Side-chain preferences of a minibinder against an archaeal DUF192 protein

A lone lysine stands out in the binding site of this archaeal DUF192 domain-containing protein, a charged residue on a surface made mostly of phenylalanines and leucines. Variants of a 70-residue minibinder are compared against this site, with each round editing the best design so far. All structures and effects on binding described here are computed, and only experiments could confirm them.

The target sequence is: MAKYVEILNGNIILASKAKYLEHFLPKLKGLMFTLPLRKGKGIVLVAPGEGILETMIHMLFVFYPLDIVWLNSNYEVVDFRKMIMPFTPFVSPNKPAKYVLELAHGSIKHIKIGDKLMFKDLEEPKSKHI

The starting binder sequence is: PEELKRLVGETATLIAEIQKLGAFNPEDYRPDMAKGKAAADDEDPDEGLIQVFRKFIARLEVKLAEARAQ

Here is the predicted structure of the unmutated complex.
Amino acid sequence: MAKYVEILNGNIILASKAKYLEHFLPKLKGLMFTLPLRKGKGIVLVAPGEGILETMIHMLFVFYPLDIVWLNSNYEVVDFRKMIMPFTPFVSPNKPAKYVLELAHGSIKHIKIGDKLMFKDLEEPKSKHI
Amino acid sequence: PEELKRLVGETATLIAEIQKLGAFNPEDYRPDMAKGKAAADDEDPDEGLIQVFRKFIARLEVKLAEARAQ
Repeated sequence: MAKYVEILNGNIILASKAKYLEHFLPKLKGLMFTLPLRKGKGIVLVAPGEGILETMIHMLFVFYPLDIVWLNSNYEVVDFRKMIMPFTPFVSPNKPAKYVLELAHGSIKHIKIGDKLMFKDLEEPKSKHI
Repeated sequence: PEELKRLVGETATLIAEIQKLGAFNPEDYRPDMAKGKAAADDEDPDEGLIQVFRKFIARLEVKLAEARAQ
């Protein structure tokens, strides 16, 4: 069963349902070959350790723009990019991170370096996929 | 899995070089997108994805050579 999280900055919802990816192959695939994310959707890439190279991402075969947020092990924002364009080959944070959020374009609102985000597990609510 | 990671890295490098020359157009690669989606949905996606990336790399290598000849 896939793990999903809600991501909040205080009372602001940055993502209502983001897929939580810890394993190597799902992380490598990321959003490649997918249709554009709906508002509130995204993925979280969990690095094996805190680092810059460990949290570098690509946009290969992603045909829509993304908002990207990097968090350290304490869930604090260390970097972010708005509107990263399709097929951008390398995007890395300026500081070491543990988590990368890949979110629908327009999801980043009122975010700043140092903000502490909260992940809220969504295991109990089942989404309607129909 | 390590082969797919290597191919993704090589692809990103080729795209970066083509972009530096102003010659990369994502719309040229919509057919590769469709093949990649089919491979990713297969029962054994790793081998199918490897083949998609190998073919894509070959197309990118041709494109880079053409762009450098301009």

The binder has three helices. In the starting model, helix 1 runs from target F24 and L28 past H58 and L60 to the loop bearing F87, P89 and F90. Helix 2 meets target F33, F61, F63 and F87, while helix 3 lies against M32, F33 and F61. The lysine, K29, belongs to a helical part of the target. Both chains have a phenylalanine at position 24.

Round 1 makes the edit V52F in helix 3, and the calculation strongly favors it over the start. The valine has no consistent contact with the target, whereas the phenylalanine reaches target F33 and F61, plausibly filling a gap between their rings. Nearby, the backbone of binder A40 gains a hydrogen bond to target K29, binder P45 meets target L25, and binder L49 moves from target F33 to K29. Binder M33 and F53 give up target F61 and F33, respectively. V52F is carried forward.

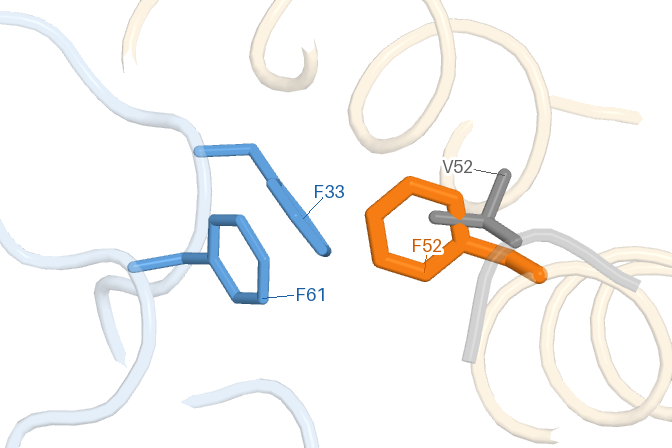
V52F beside target F33 and F61, with the old side chain in gray, the new one in orange and target residues in blue. The close-ups each come from a single predicted structure, whose polar contacts are dashed; some don't hold up in repeat predictions, and the text doesn't count them.

Round 2 pairs A40V with F56M and scores far below the best design so far. Beforehand, A40 in helix 2 makes the backbone hydrogen bond to target K29, and F56 in helix 3 rests on target F61. The variant cannot be placed reliably on the target, so its contacts are unknown. Crowding by the branched valine is possible, but neither edit can be blamed alone. Both are discarded.

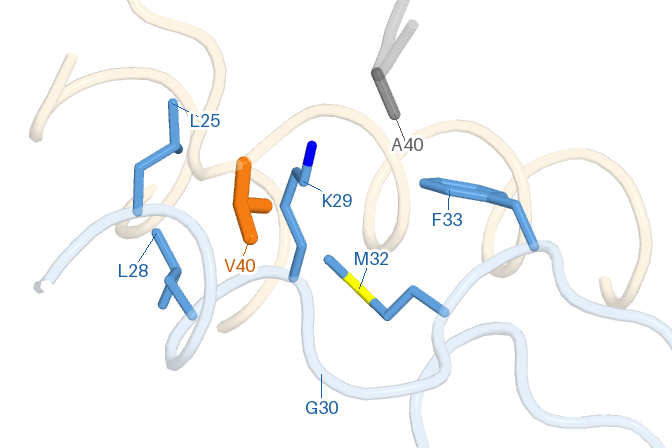
A40V, overlaid on the earlier design's pose, near target L25, L28, K29, M32 and F33.

In round 3, P1N and A12M together leave predicted binding about the same. Position 1 only grazes target F24 with either side chain. In helix 1, the methionine keeps alanine's contacts with target L60, P89 and F90 and adds H58. However, binder V8, A16 and F53 lose target H58, P89 and F61, respectively, so gains and losses may cancel. Neither edit is kept.

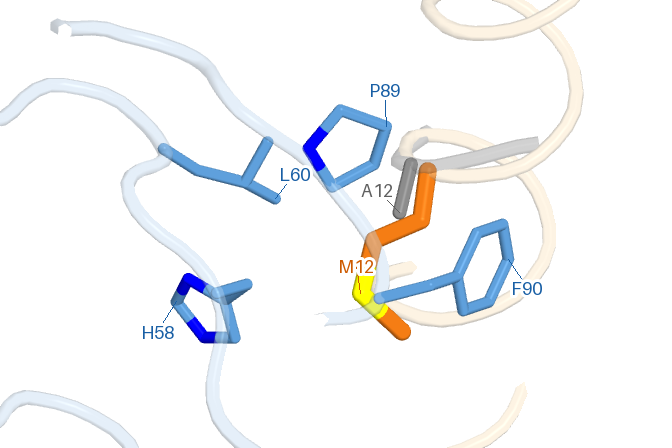
A12M among target H58, L60, P89 and F90.

Round 4 combines I15Y and G36F, giving a much poorer predicted binder. I15 in helix 1 had lain against target F87, and G36 in helix 2 had just brushed target F33. No dependable arrangement emerges for the variant. Both edits add an aromatic ring where space may be limited, although their effects cannot be separated.

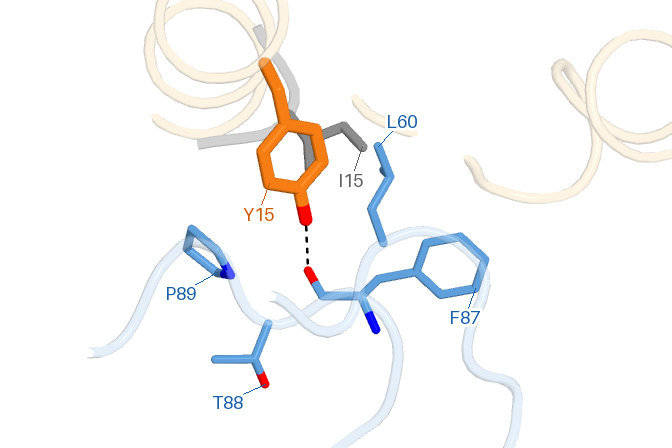
I15Y with target L60, F87, T88 and P89.

The helix 2 edit of round 5, K37L, is disfavored by the calculation. Lysine and leucine alike make only marginal contact with target F33, so the more hydrophobic side chain gains no packing. The contacts do not explain the decline.

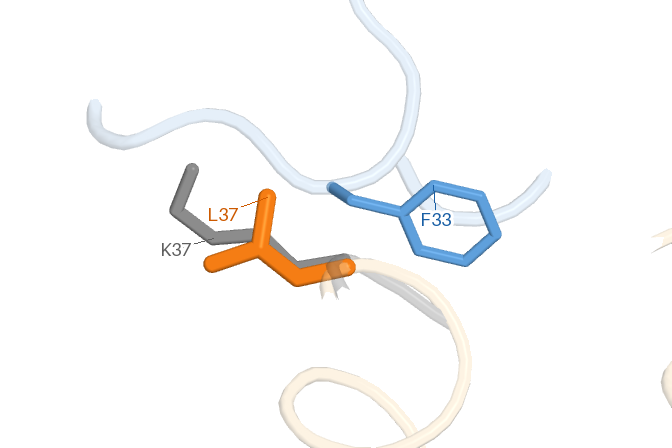
K37L next to target F33.

Round 6 introduces P1E, which is predicted to impair binding. At the binder's N-terminus, the glutamate lies against target F24, which the proline hardly reaches. A carboxylate may be a poor partner for that nonpolar ring, which would fit the lack of change in round 3, when a neutral asparagine stays at its edge.

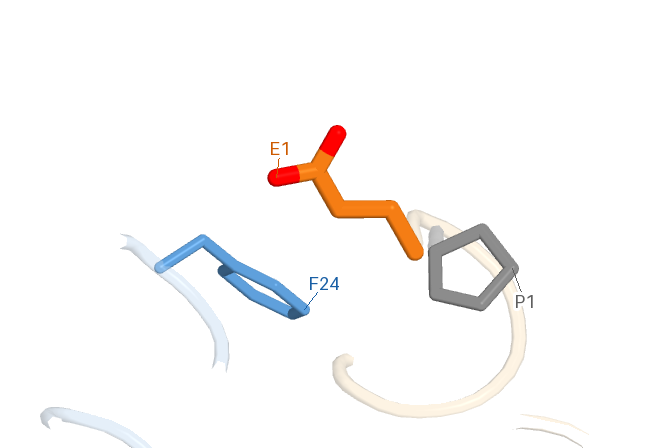
P1E alongside target F24.

With L4T and I15V, both in helix 1, round 7 scores above the best design so far. The threonine preserves leucine's contact with target L28. At position 15, isoleucine's contact with target F87 gives way to valine's with L60, which binder A12 no longer meets. Smaller side chains may let this helix settle more comfortably, but the credit cannot be divided between them. Both edits join V52F.

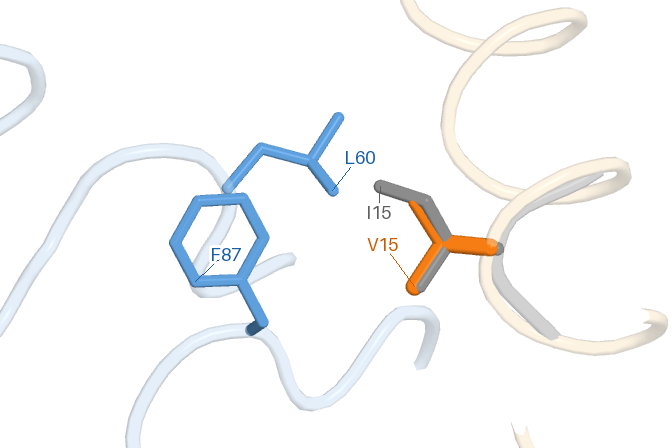
I15V with target L60 and F87.

Round 8 brings V8S and T13V to the same helix, and the pair is strongly disfavored. V8 had nestled against target L28 and H58, whereas serine only skims H58 and L60. Position 13 remains at the fringe of target F90. Binder K5 also loses target F24 and binder F53 loses target F61, though binder P26 gains target F63. Lost hydrophobic packing at position 8 is the likelier cause, but that edit is not tested alone.

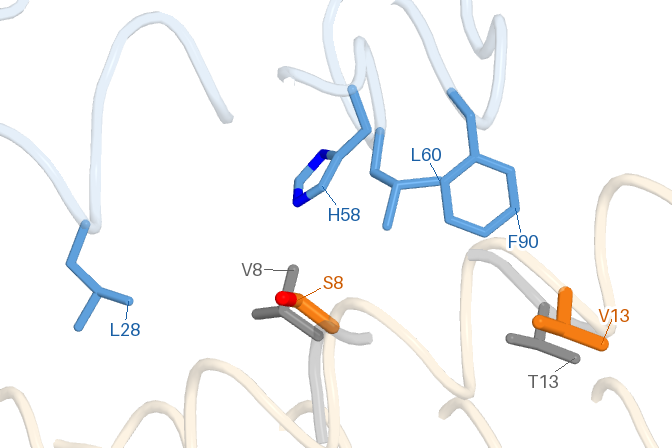
V8S and T13V with target L28, H58, L60 and F90.

L49V, in round 9, yields a poorer predicted binder. The leucine extends from helix 3 to target K29, while the shorter valine makes no lasting contact. The hydrogen bond from the binder's A40 backbone disappears, as does the contact of binder P45 with target L25. Binder D41 gains a salt bridge to K29, but this apparently does not replace the earlier packing and hydrogen bonding around the lysine.

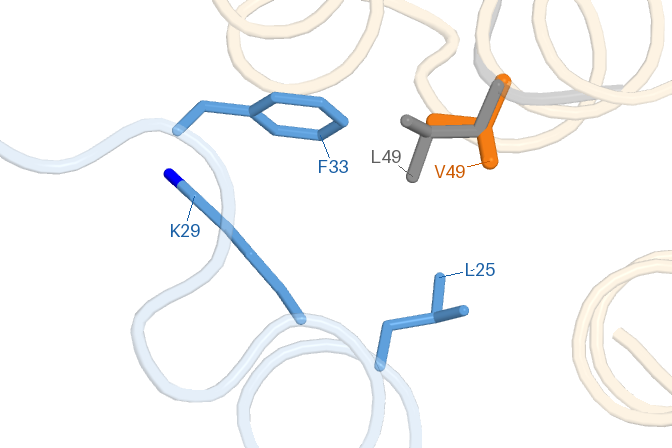
L49V near target L25, K29 and F33.

Round 10 tests A40P, which is predicted to impair binding severely. Alanine both hydrogen bonds through its backbone to target K29 and touches F33, and proline does neither. Binder M33 loses target F33 and F63 as binder P31 takes them up. Binder P45 also leaves target L25, while binder T4 gains target F24. Proline lacks an amide hydrogen and restricts the backbone, so it probably distorts helix 2.

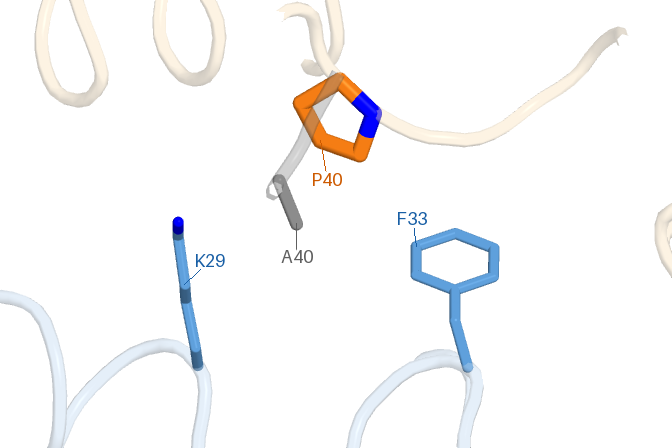
A40P beside target K29 and F33.

In round 11, D46E scores below the best design so far. The longer side chain in helix 3 rests on target L25, which aspartate scarcely reaches, and binder T4 and P31 gain target F24 and F63, respectively. In exchange, binder P45 loses target L25, binder M33 loses target F63, and the A40 hydrogen bond breaks. The new contacts seem to displace more useful ones.

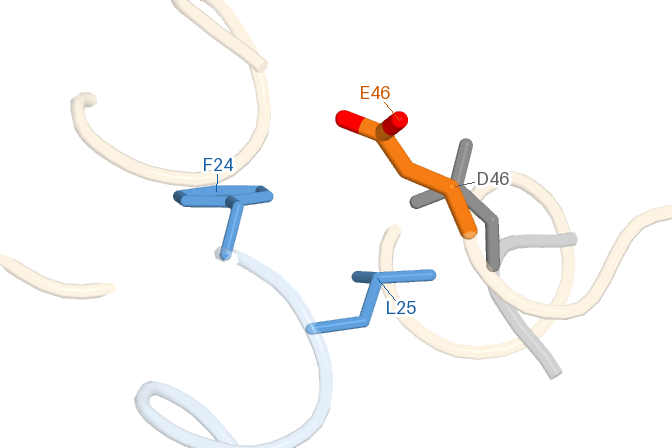
D46E with target F24 and L25.

Round 12 joins K5Y with F24E, a combination the calculation disfavors. In helix 1, the tyrosine keeps lysine's contact with target F24 and adds L28. In the loop after that helix, binder F24 had pressed against target F87, which glutamate only brushes. Binder Y29 picks up target F87, and binder M33 regains target F61. Replacing a ring with a charge may outweigh these gains, though neither edit is isolated.

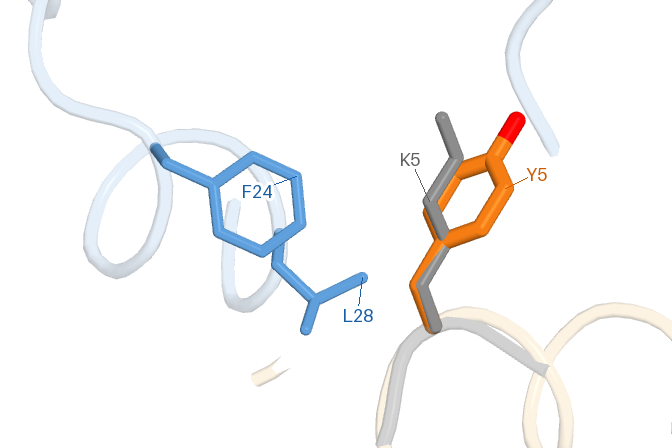
K5Y beside target F24 and L28.

Round 13 makes the edit F56I, which is predicted to improve binding. Isoleucine maintains the contact from helix 3 to target F61, and binder Y29 now reaches that ring too. The more compact hydrophobic side chain may leave room for the tyrosine. Methionine at this position came together with A40V, so round 2 offers no clean comparison. F56I is carried forward with the earlier retained edits.

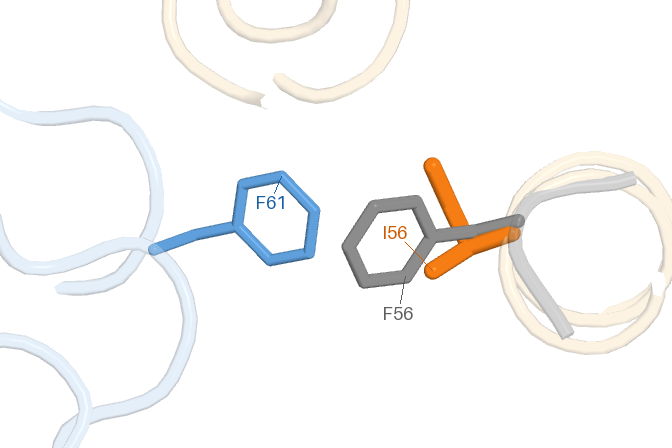
F56I against target F61.

F52I, the edit of round 14, scores far below this updated design. Phenylalanine spans target F33 and F61, but isoleucine holds only F33. Binder M33 cedes target F33 and F63 to binder P31, and binder A40 loses its packing on target F33. Together with the starting valine, this suggests that a branched aliphatic side chain lacks the reach and flat face needed here.

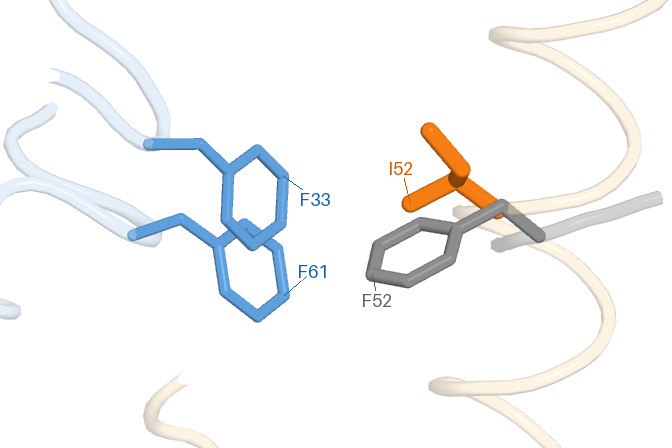
F52I with target F33 and F61.

Round 15 substitutes L49Y and produces a much poorer predicted binder. The tyrosine lies on target L25 and L28 instead of K29. Binder M33 loses target F33 and F63, and binder A40 loses target F33, although binder T4 and P31 gain target F24 and F33, respectively. Since both a smaller and a larger replacement give up K29, leucine appears to match the space beside the lysine.

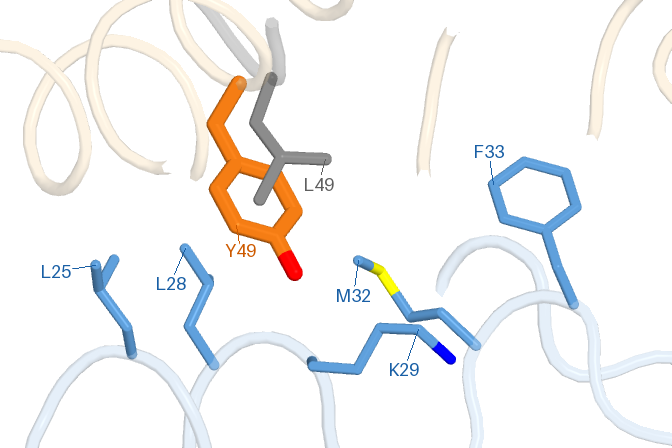
L49Y among target L25, L28, K29, M32 and F33.

For F52Y in round 16, the prediction is a large loss of binding. The phenylalanine had bridged target F33 and F61, and with tyrosine the complex cannot be modelled with confidence. The only addition is a hydroxyl, which may be too bulky or too costly to bury among nonpolar rings.

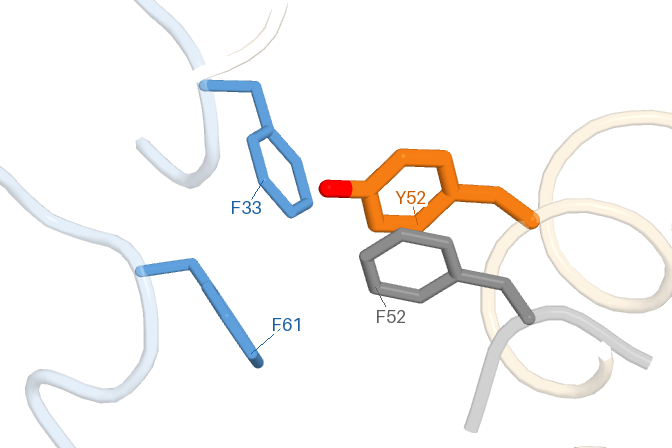
F52Y near target F33 and F61.

Round 17 places R30Y in helix 2, and the calculation heavily disfavors it. Arginine had rested on target F63, and the variant has no trustworthy placement from which to read new contacts. Arginine's flexible chain and flat, charged tip can both lie along an aromatic ring, a fit that the stiffer tyrosine may not reproduce.

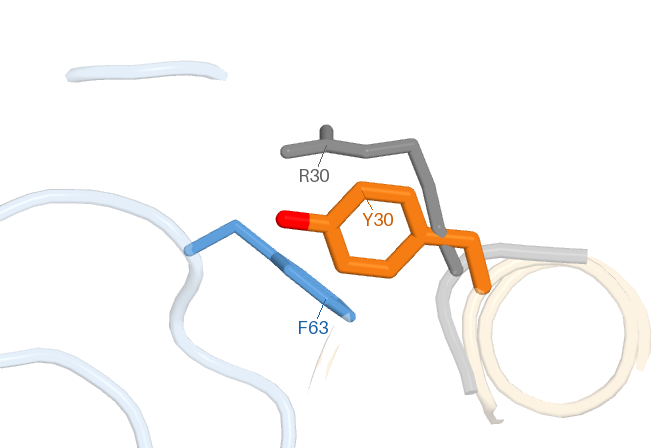
R30Y, superimposed on the earlier design's pose, beside target F63.

In round 18, F24I and E27A score far below the best design so far. Binder F24 had contacted target F87, while E27 in helix 2 had no persistent partner on the target. The variant's position is too uncertain to interpret. Removal of the ring is the more direct explanation, but a contribution from E27A cannot be excluded.

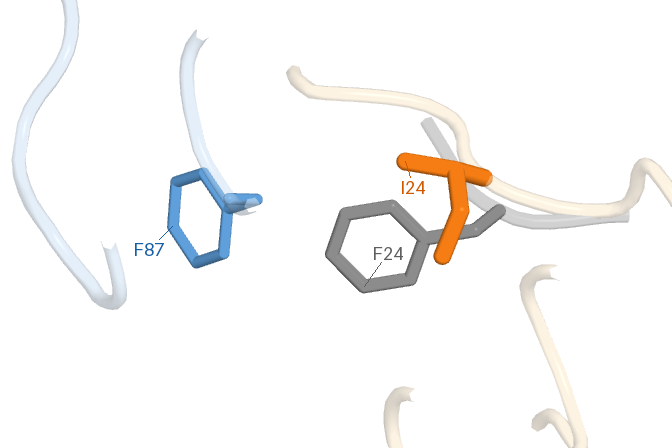
F24I, laid onto the earlier design's pose, next to target F87.

Round 19 tests F24M alone, and it is a far poorer predicted binder. The ring that met target F87 is gone, and no reliable complex results. Methionine is also hydrophobic, so the loop position appears to depend on phenylalanine's shape or aromatic character. That reading agrees with the paired edits that put glutamate and isoleucine there.

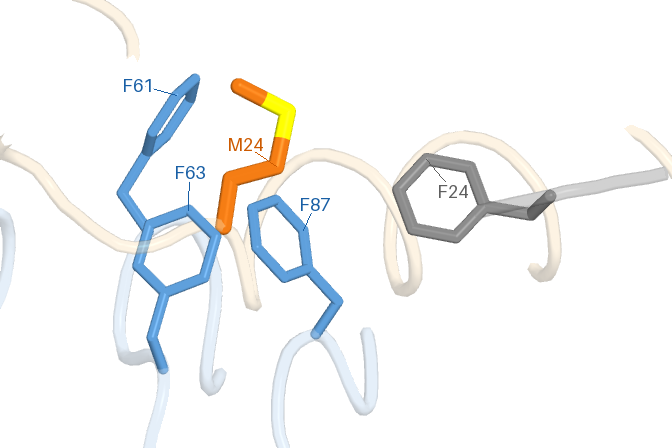
F24M, overlaid on the earlier design's pose, with target F61, F63 and F87.

The best design overall is that of round 13, which carries L4T, I15V, V52F and F56I. It scores far above the start, and its interface is predicted with confidence.

Its sequence is: PEETKRLVGETATLVAEIQKLGAFNPEDYRPDMAKGKAAADDEDPDEGLIQFFRKIIARLEVKLAEARAQ

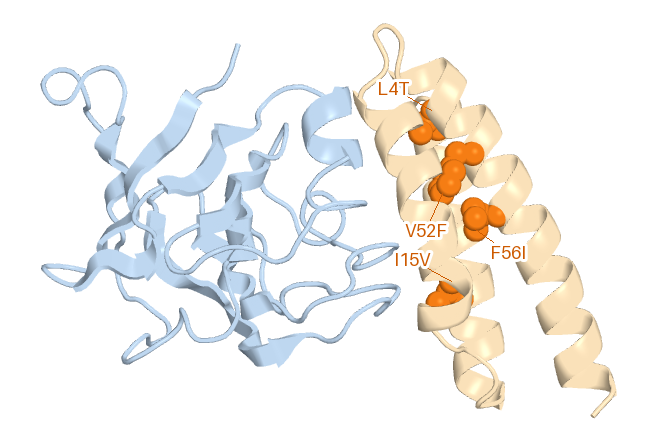
The whole final complex, with the target in pale blue, the binder in pale orange and the side chains that differ from the start as orange spheres.

Against this target, the predictions favor closely fitted, mostly nonpolar side chains on the exposed phenylalanines. The clearest preferences are for phenylalanine at binder position 52, spanning target F33 and F61, and at binder position 24, against target F87. Isoleucine is preferred to phenylalanine at position 56, where it shares target F61 with binder Y29, F52 and F53, and arginine is preferred to tyrosine at position 30, beside target F63. Target K29 is best served by leucine at position 49 and by the backbone hydrogen bond from alanine at position 40. Along helix 1, the favored design has modest side chains, with T4 and V8 on target L28 and V15 on target L60, although this evidence comes from paired edits. Binder Q19 adds a hydrogen bond to the backbone of target F87, whose importance is untested.

The predictions argue against proline at position 40, a shorter or bulkier residue at 49, a hydroxyl on the ring at 52, and loss of the ring at 24 or 52. They also caution against valuing a new contact for its own sake, since glutamate at position 1 or 46 gains one yet lowers predicted binding.